Biochemist: The target is the cellobiose-specific IIA component of a PTS system from an unclassified Spiroplasma: MDWEAISFGIITSTASAKSNAFKAIEAAKSKDFNLSNSLIETAKSELSSARKFHMDVVAKEANKEKVEYSVLYIHAEDSLTSAEVIIQLSVQIIDIWKDKK

The starting binder is a nanobody, numbered sequentially: QVQLVETGGGLVQPGGSLRLSCAASGFPLSKAIAGWARQVPGKGLEWVSYISRKGYVAYQDSVKGRFTISRDNAKSTVYLQMNSLKPEDTAVYYCATLYVDEETGEVILSWGQGTQVTVSS

Predicted starting complex, target first:
């Protein structure tokens, strides 16, 4: 298992997902709700891609294979969680902007 | 401080070749994982290739055998040689680096501004 590839894939995909979630908020603030929705869907797709890199590690732990942890991989795990939280909060913020007069 | 600058993009015919370069400054490239990602309009970012600190390389299945990543640590530069280009390779290509800052312990992800590659007949 190439831990650097897994970590790189997770970290880059989650970084892009977070960026797109913030851009979606900016689009909503400008009342471009079509762009806002599209950017949220892109962010969710990027988070899904990051989770595919994570699936192999989960499978190895379930099979009691030895999993080697590193600072870089631990950071990748944290990035999955933070991207999920940021996307969820961004959706709530966008809903507030949609309800604004 | 940290800066990544991509060059080498452009318009090319199907079957053609381009070589992308990414000049890195503000950190020792030898301590970083380096890679390329691309973004097709209307879609999310997808990784293309990476090169580890020890020189191991990996490629997305759709570019395997056509693209070659390399680095020159002395010139602080990462390269992506793209051969047999297809219209599906049309995208903005971003250089990225990932390393642990020895002084702070922080994991640092850096991106370039991107370079456009257009494959069109």
């Amino acid at each position: 298992m190439d831990w650097e590839a897994i970590s790189f894939g997770i970290i880059t995909s989650t970084a892009s997902a977070k960026s797109n979630a913030f851009k979606a908020i900016e689009a909503a603030k400008s009342k471009d709700f079509n762009l806002s929705n599209s950017l949220i869907e892109t962010a969710k797709s990027e988070l899904s891609s990051a989770r595919k890199f994570h699936m192999d590690v989960v499978a190895k732990e379930a099979n009691k294979e030895k999993v080697e942890y590193s600072v870089l991989y631990i950071h990748a795990e944290d990035s999955l969680t933070s991207a999920e939280v940021i996307i969820q909060l961004s959706v709530q913020i966008i809903d507030i902007w949609k309800d604004k007069k | 401080q940290v800066q990544l600058v991509e060059t080498g993009g452009g318009l090319v015919q199907p079957g053609g070749s381009l070589r992308l370069s990414c000049a890195a400054s503000g950190f020792p490239l030898s301590k970083a994982i380096a890679g390329w990602a691309r973004q097709v309009p209307g879609k999310g970012l997808e990784w293309v290739s990476y090169i580890s600190r020890k020189g191991y390389v990996a490629y997305q299945d759709s570019v395997k055998g056509r693209f070659t990543i390399s680095r020159d640590n002395a010139k602080s530069t990462v390269y992506l040689q793209m051969n047999s280009l297809k219209p599906e390779d049309t995208a903005v290509y971003y250089c990225a680096t990932l390393y642990v800052d020895e002084e702070t312990g922080e994991v640092i992800l850096s991106w370039g501004q991107g370079t456009q590659v257009t494959v069109s007949s």

Where do they meet?

Structural biologist: Mainly on the target's helices. Binder Ile33, Tyr50, Ala96 and Leu98 surround target Phe8, while binder Arg53 forms a salt bridge with target Glu4. All structures and binding changes here are computed, not measured.

Biochemist: True or false: I33L, S52Y and L109V together weaken binding.

Structural biologist: True, the prediction is far weaker. No reliable pose emerges. Binder Ile33 and Leu109 normally rest on target Phe8 and Thr12, and Ser52 grazes target Glu4, but no single mutation can be blamed.

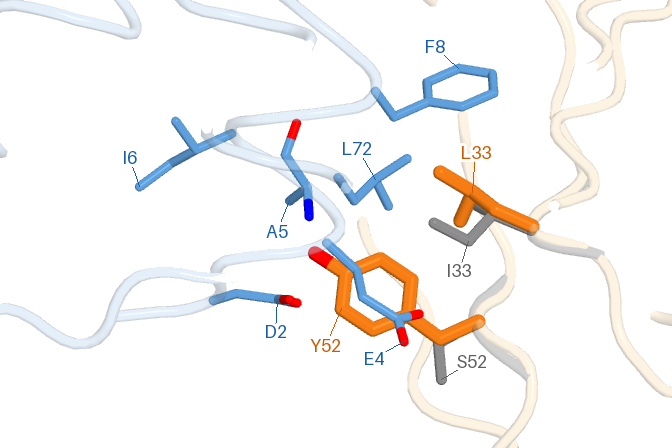
I33L and S52Y on the earlier pose near target Glu4 and Phe8, with old side chains gray, new ones orange and target residues blue. The close-ups each come from a single predicted structure, whose polar contacts are dashed; only those that persist from model to model count as bonds in the text.

Biochemist: If you tried Y56H, A58G and L109E, what would you anticipate?

Structural biologist: A predicted improvement, making this the current lead. In CDR3, Leu109 lies against target Thr12, whereas Glu109 reaches target Ile11 and hydrogen-bonds to His75. That polar partner may explain the gain, since binder positions 56 and 58 make no steady contact, but L109E is not isolated.

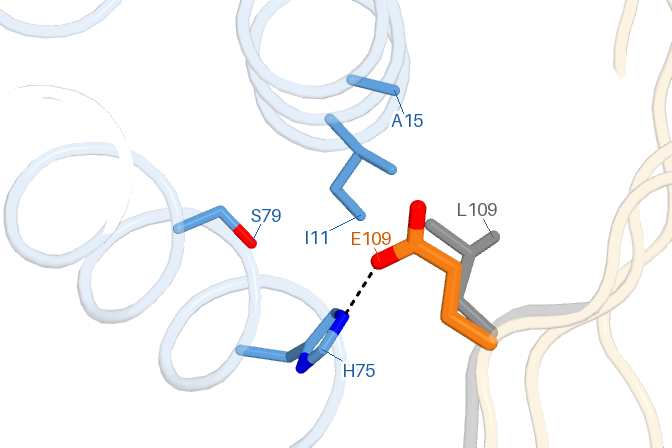
L109E near target Ile11 and His75, with the old binder laid onto the new pose.

Biochemist: What would you expect from I33L alone?

Structural biologist: Probably stronger binding, and it joins the current lead. In the previous lead, this CDR1 isoleucine touches only target Leu72; leucine adds Glu4 and Phe8. Branching farther from the backbone may fit this patch better. Binder Arg53 and Trp111 also gain contacts.

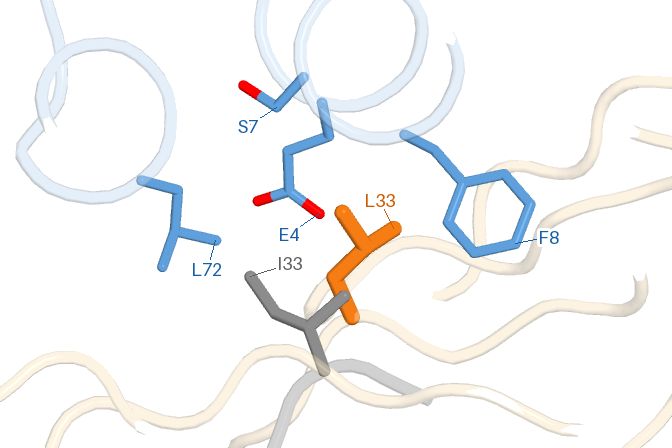
I33L among target Glu4, Phe8 and Leu72.

Biochemist: After Y50R, S52N and E109H, how well does it bind?

Structural biologist: Probably far less well, with no dependable pose. The mutant replaces binder Tyr50, which hydrogen-bonds to target Asp2 and covers Ala5 and Phe8, along with Ser52 beside target Glu4 and the glutamate bonded to target His75. Several losses could contribute.

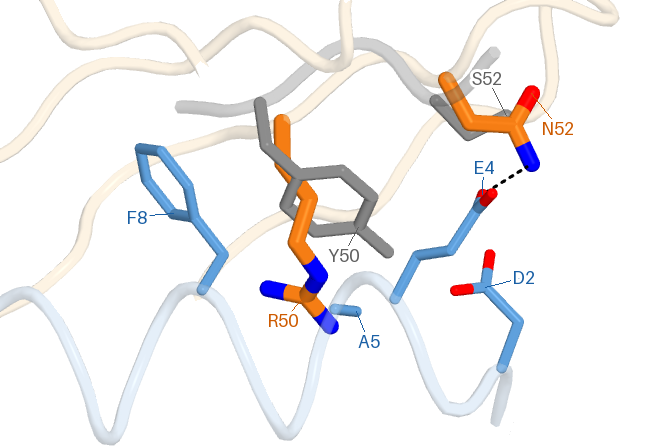
Y50R and S52N near target Asp2, Glu4 and Phe8.

Biochemist: With L33V, G35I and Y50P, is the complex more or less stable?

Structural biologist: Much less stable in the prediction, which finds no convincing arrangement. All three positions border target Phe8. Valine shortens one contact, isoleucine adds bulk where there was no side chain, and proline removes a ring and may distort the binder's strand.

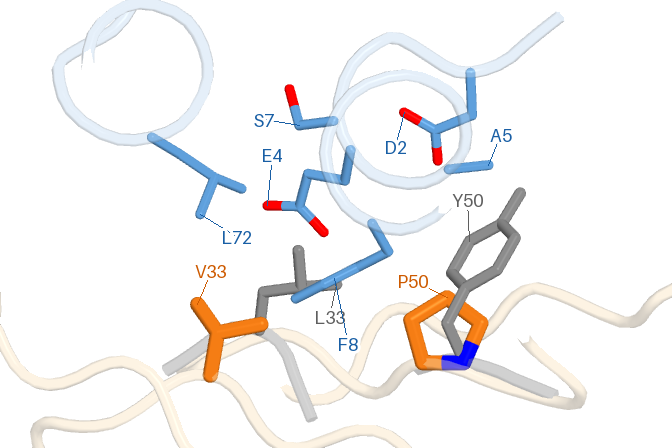
L33V and Y50P around target Phe8.

Biochemist: True or false: L33I, G35S and S52R weaken binding.

Structural biologist: True, as predicted. Binder Arg52 gains a salt bridge with target Glu4, and Ser35 meets target Phe8. However, binder Ile33 loses Glu4, and Tyr50 loses target Ala5 and its hydrogen bond to Asp2. The new charge pair apparently cannot compensate.

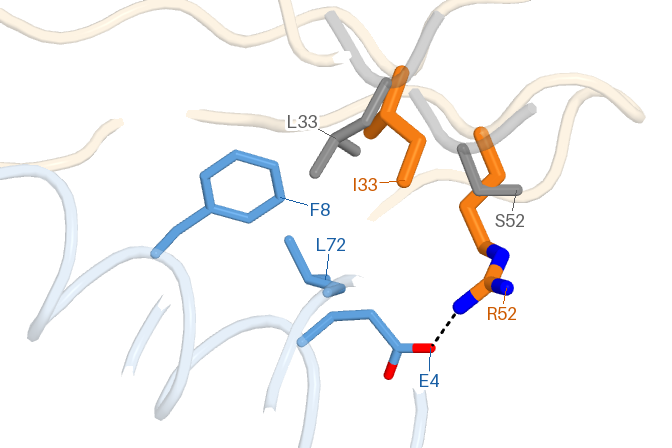
L33I and S52R near target Glu4 and Phe8, with the old binder laid onto the new pose.

Biochemist: What would you anticipate from L33H, R53K and E109Y?

Structural biologist: A steep predicted decline, without a trustworthy pose. Histidine brings polarity against target Phe8 and Leu72, and tyrosine replaces the compact partner of target His75. Lysine keeps a positive charge for target Glu4, but the three effects are inseparable.

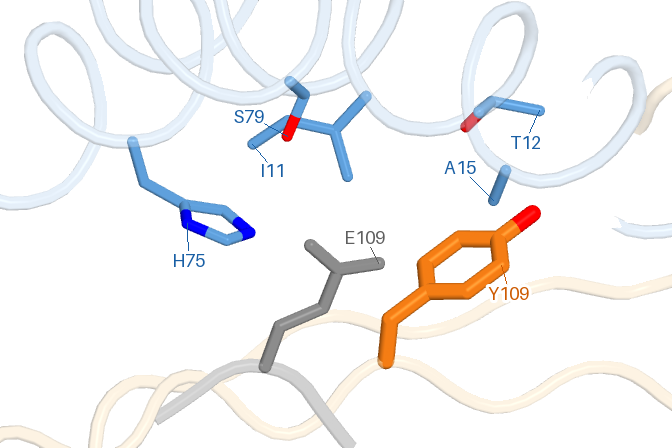
E109Y near target Ile11 and His75.

Biochemist: What should Y50W, L98R and V107I do to binding?

Structural biologist: Probably weaken it greatly; the pose becomes uncertain. Binder Leu98 lies on target Ile11 and Leu72, an oily surface where arginine's charge may be costly. The other mutations enlarge side chains already touching the target.

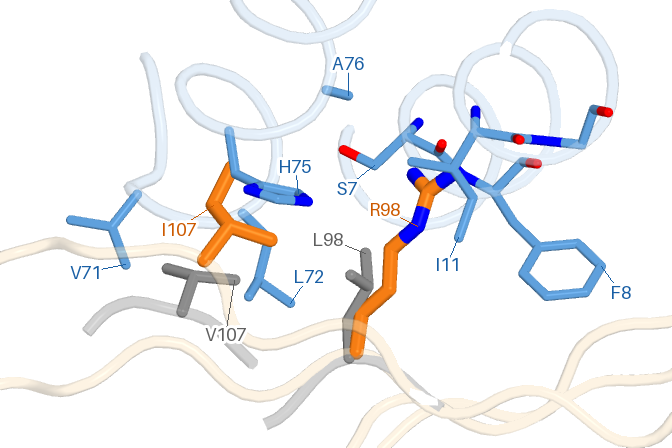
L98R and V107I on the earlier pose near target Ile11, Leu72 and His75.

Biochemist: After Y50W alone, how well does it bind?

Structural biologist: Probably less well. In CDR2, tryptophan still touches target Asp2 and Ala5, but lacks tyrosine's hydrogen bond and Phe8 contact. Binder Arg53 also loses contacts. Tyrosine's hydroxyl and smaller ring seem better matched here. The pose survives, so Y50W alone does not account for the previous collapse.

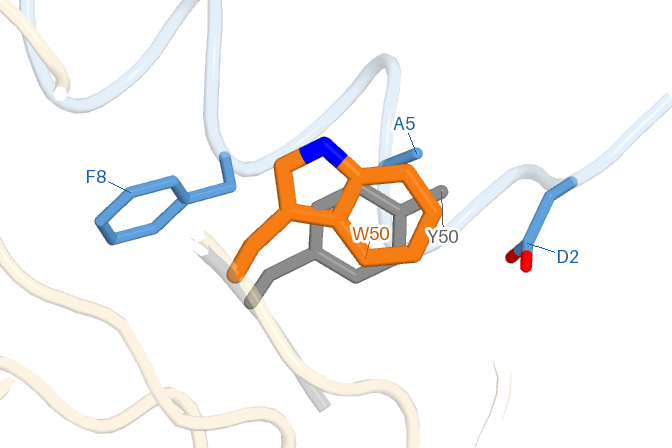
Y50W beside target Asp2, Ala5 and Phe8.

Biochemist: Would L33T, S52Q and L98G make the complex more or less stable?

Structural biologist: Far less stable, by prediction, with no settled pose. Besides lengthening the side chain near target Glu4, this removes both binder leucines covering target Leu72, plausibly sacrificing too much hydrophobic contact.

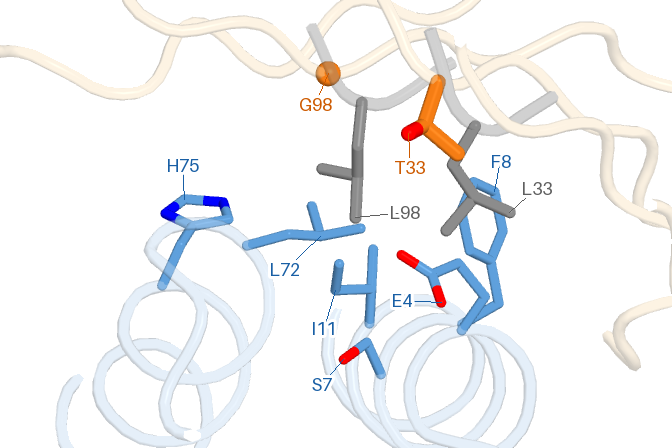
L33T and L98G near target Phe8, Ile11 and Leu72.

Biochemist: True or false: L33I with L98K weakens binding.

Structural biologist: True, drastically so in the model, which cannot place the binder reliably. Earlier designs keep a pose with Ile33, so I suspect lysine's charge against target Ile11 and Leu72.

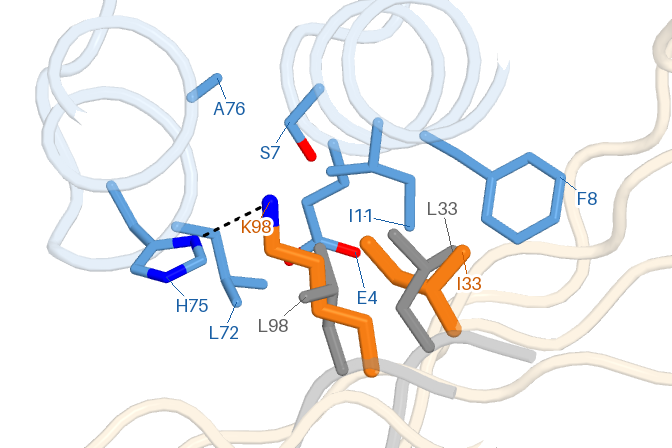
L98K and L33I near target Phe8, Ile11 and Leu72.

Biochemist: If you tried G35A, V107T and E109V, what would you anticipate?

Structural biologist: A large predicted decline, and no credible pose. Binder Val107 contacts target Val71, Leu72 and His75, so threonine adds polarity to a largely nonpolar patch. Valine at 109 cannot hydrogen-bond to His75, and alanine may crowd target Phe8.

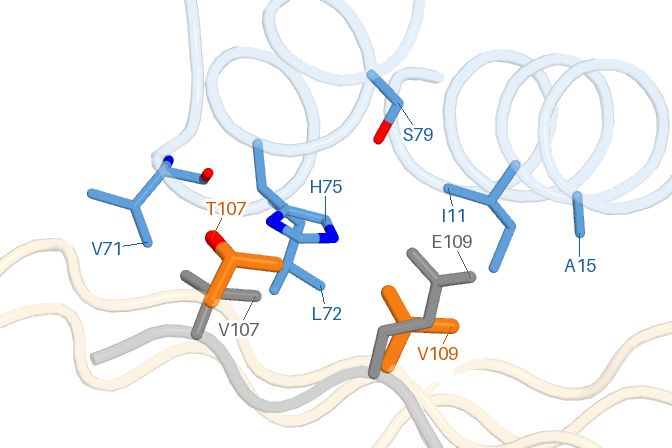
V107T and E109V on the earlier pose near target Val71, Leu72 and His75.

Biochemist: What would you expect G35T and Y50R to do?

Structural biologist: Probably weaken binding severely, leaving the pose unresolved. Arginine might seem suited to target Asp2 and Glu4, but it gives up the ring against Ala5 and Phe8. Threonine's added bulk could also contribute.

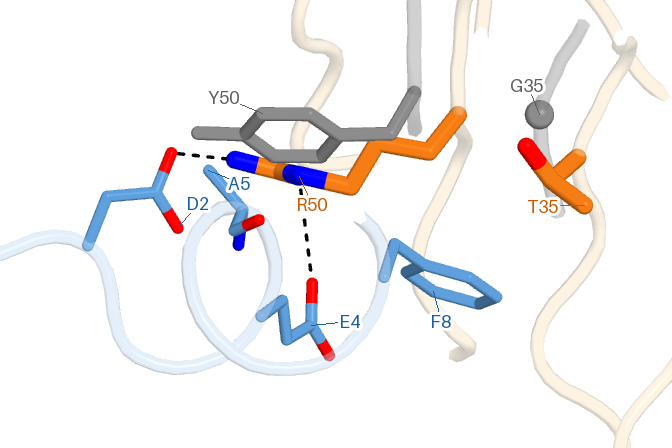
Y50R and G35T near target Asp2, Ala5 and Phe8.

Biochemist: After G35L, V107S and E109M, how well does it bind?

Structural biologist: Probably much worse, with no reliable placement. Leucine may crowd target Phe8, serine offers little to target Val71 and Leu72, and methionine lacks glutamate's carboxylate for target His75. Any of these could matter.

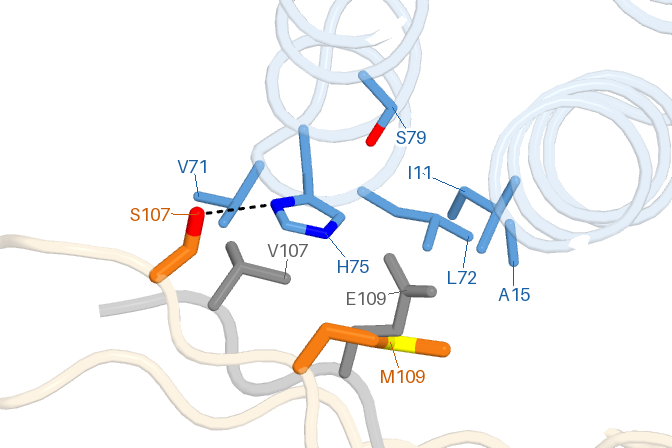
E109M and V107S near target Val71, Leu72 and His75.

Biochemist: With L98F, is the complex more or less stable?

Structural biologist: Less stable, the model says. Phenylalanine keeps target Ile11 and Leu72 and adds Phe8, but binder Arg53 loses its bonds to target Glu4 and its Leu72 contact. The larger ring may shift the binder's fit, so an extra contact need not help.

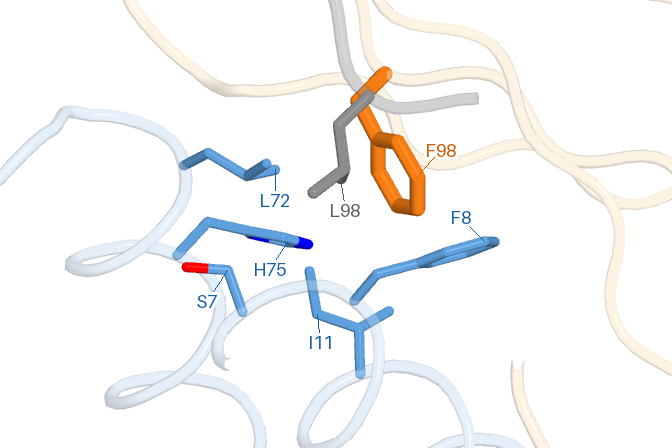
L98F among target Phe8, Ile11 and Leu72.

Biochemist: True or false: R53Q, Y99E and T104G weaken binding.

Structural biologist: False, predicted binding strengthens, and this becomes the current lead. Position 53 loses its salt bridge to target Glu4, and none of the new residues touches the target steadily. Binder Trp47 gains target Ala5 and Tyr50 gains Glu4, while Leu33 and Trp111 each lose a contact. The contacts don't explain the gain.

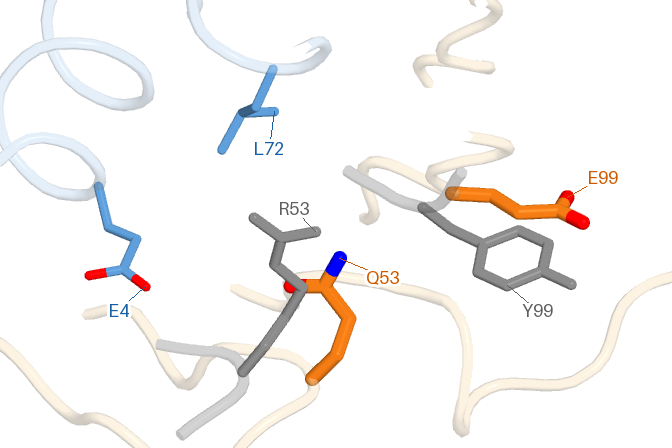
R53Q and Y99E, with target Glu4 and Leu72.

Biochemist: What would you anticipate from G105L, E106L and E109L?

Structural biologist: A predicted decline. Binder Leu109 only brushes target Ile11, Thr12 and Ala15, and the hydrogen bond to His75 disappears. Positions 105 and 106 lose their faint contact with target Val71. This again suggests glutamate suits 109, without isolating it.

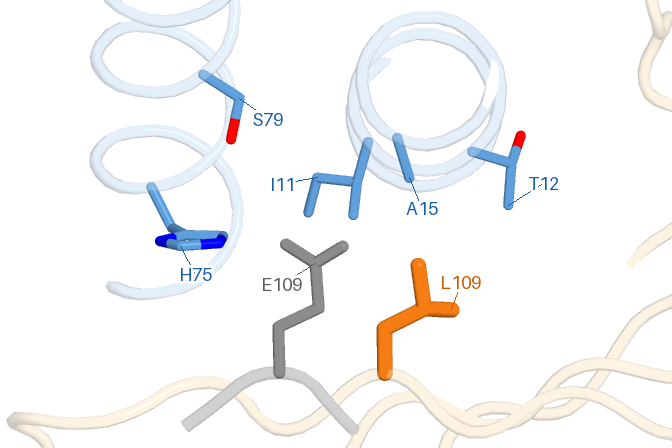
E109L near target Ile11, Ala15 and His75.

Biochemist: What should S52D and L98V do to binding?

Structural biologist: Probably strengthen it, and both enter the current lead. Binder Val98 keeps target Leu72 but releases Ile11, while Asp52 presses against target Glu4 despite their like charges. Binder Leu33 and Val107 lose contacts too. A smaller residue at 98 may ease the fit, but the contacts offer no clear explanation.

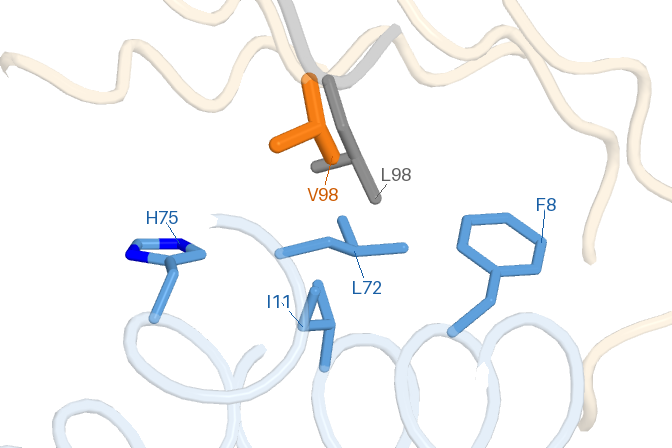
L98V near target Ile11 and Leu72.

Biochemist: After L33V, G35D and V100R, how well does it bind?

Structural biologist: Probably far less well, with no believable pose. Aspartate puts a charge beside target Phe8, and arginine replaces the valine resting on target Val71. Both seem poor matches for nonpolar partners, and position 33 shrinks as well.

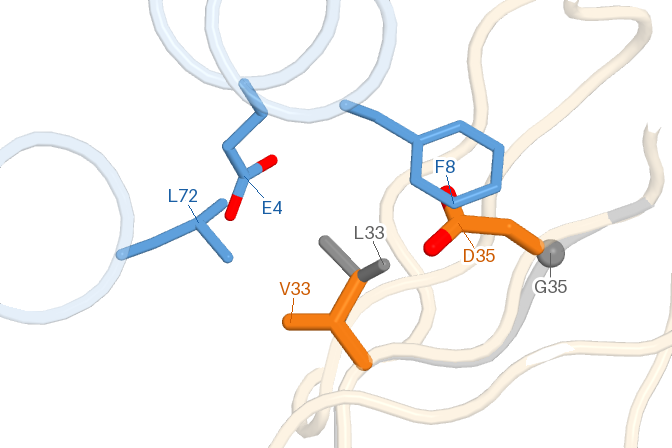
L33V and G35D on the earlier pose near target Glu4, Phe8 and Leu72.

Biochemist: Which design is best overall?

Structural biologist: The one carrying I33L, S52D, R53Q, Y56H, A58G, L98V, Y99E, T104G and L109E. It has a confident modelled interface and is predicted to bind far better than the start: QVQLVETGGGLVQPGGSLRLSCAASGFPLSKALAGWARQVPGKGLEWVSYIDQKGHVGYQDSVKGRFTISRDNAKSTVYLQMNSLKPEDTAVYYCATVEVDEEGGEVIESWGQGTQVTVSS

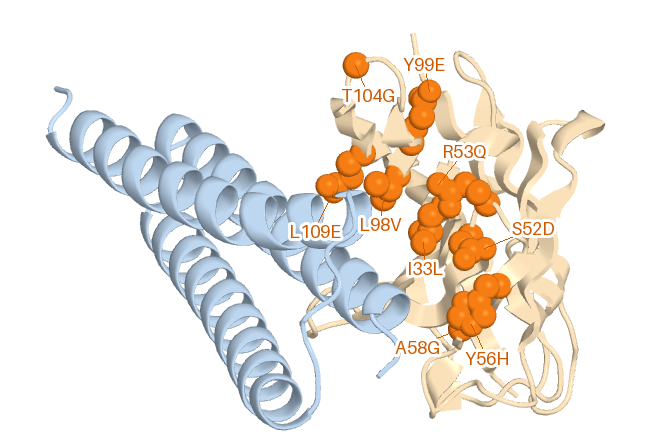
The final complex, with the target pale blue, the binder pale orange and side chains that differ from the start as orange spheres.

Biochemist: So what does this target want from a binder?

Structural biologist: The predictions favor nonpolar cover for its helices, with polar partners at the edges. Binder Trp47, Tyr50 and Ala96 surround target Phe8, while framework Leu45 and Trp111 cover target Thr12 and its neighbors. Valines at binder positions 98, 100 and 107 meet target Leu72, Val71 and His75, respectively. Two hydrogen bonds persist: binder Tyr50 to target Asp2, and binder Glu109 to target His75.

Leucine is favored over isoleucine at binder position 33, though its final contacts are faint. Glycine looks safest at 35, although its replacements all come with other mutations. A salt bridge to target Glu4 appears dispensable. The predictions argue against replacing binder Tyr50, putting an aromatic ring or positive charge at 98, or trading Glu109 for a hydrophobic side chain.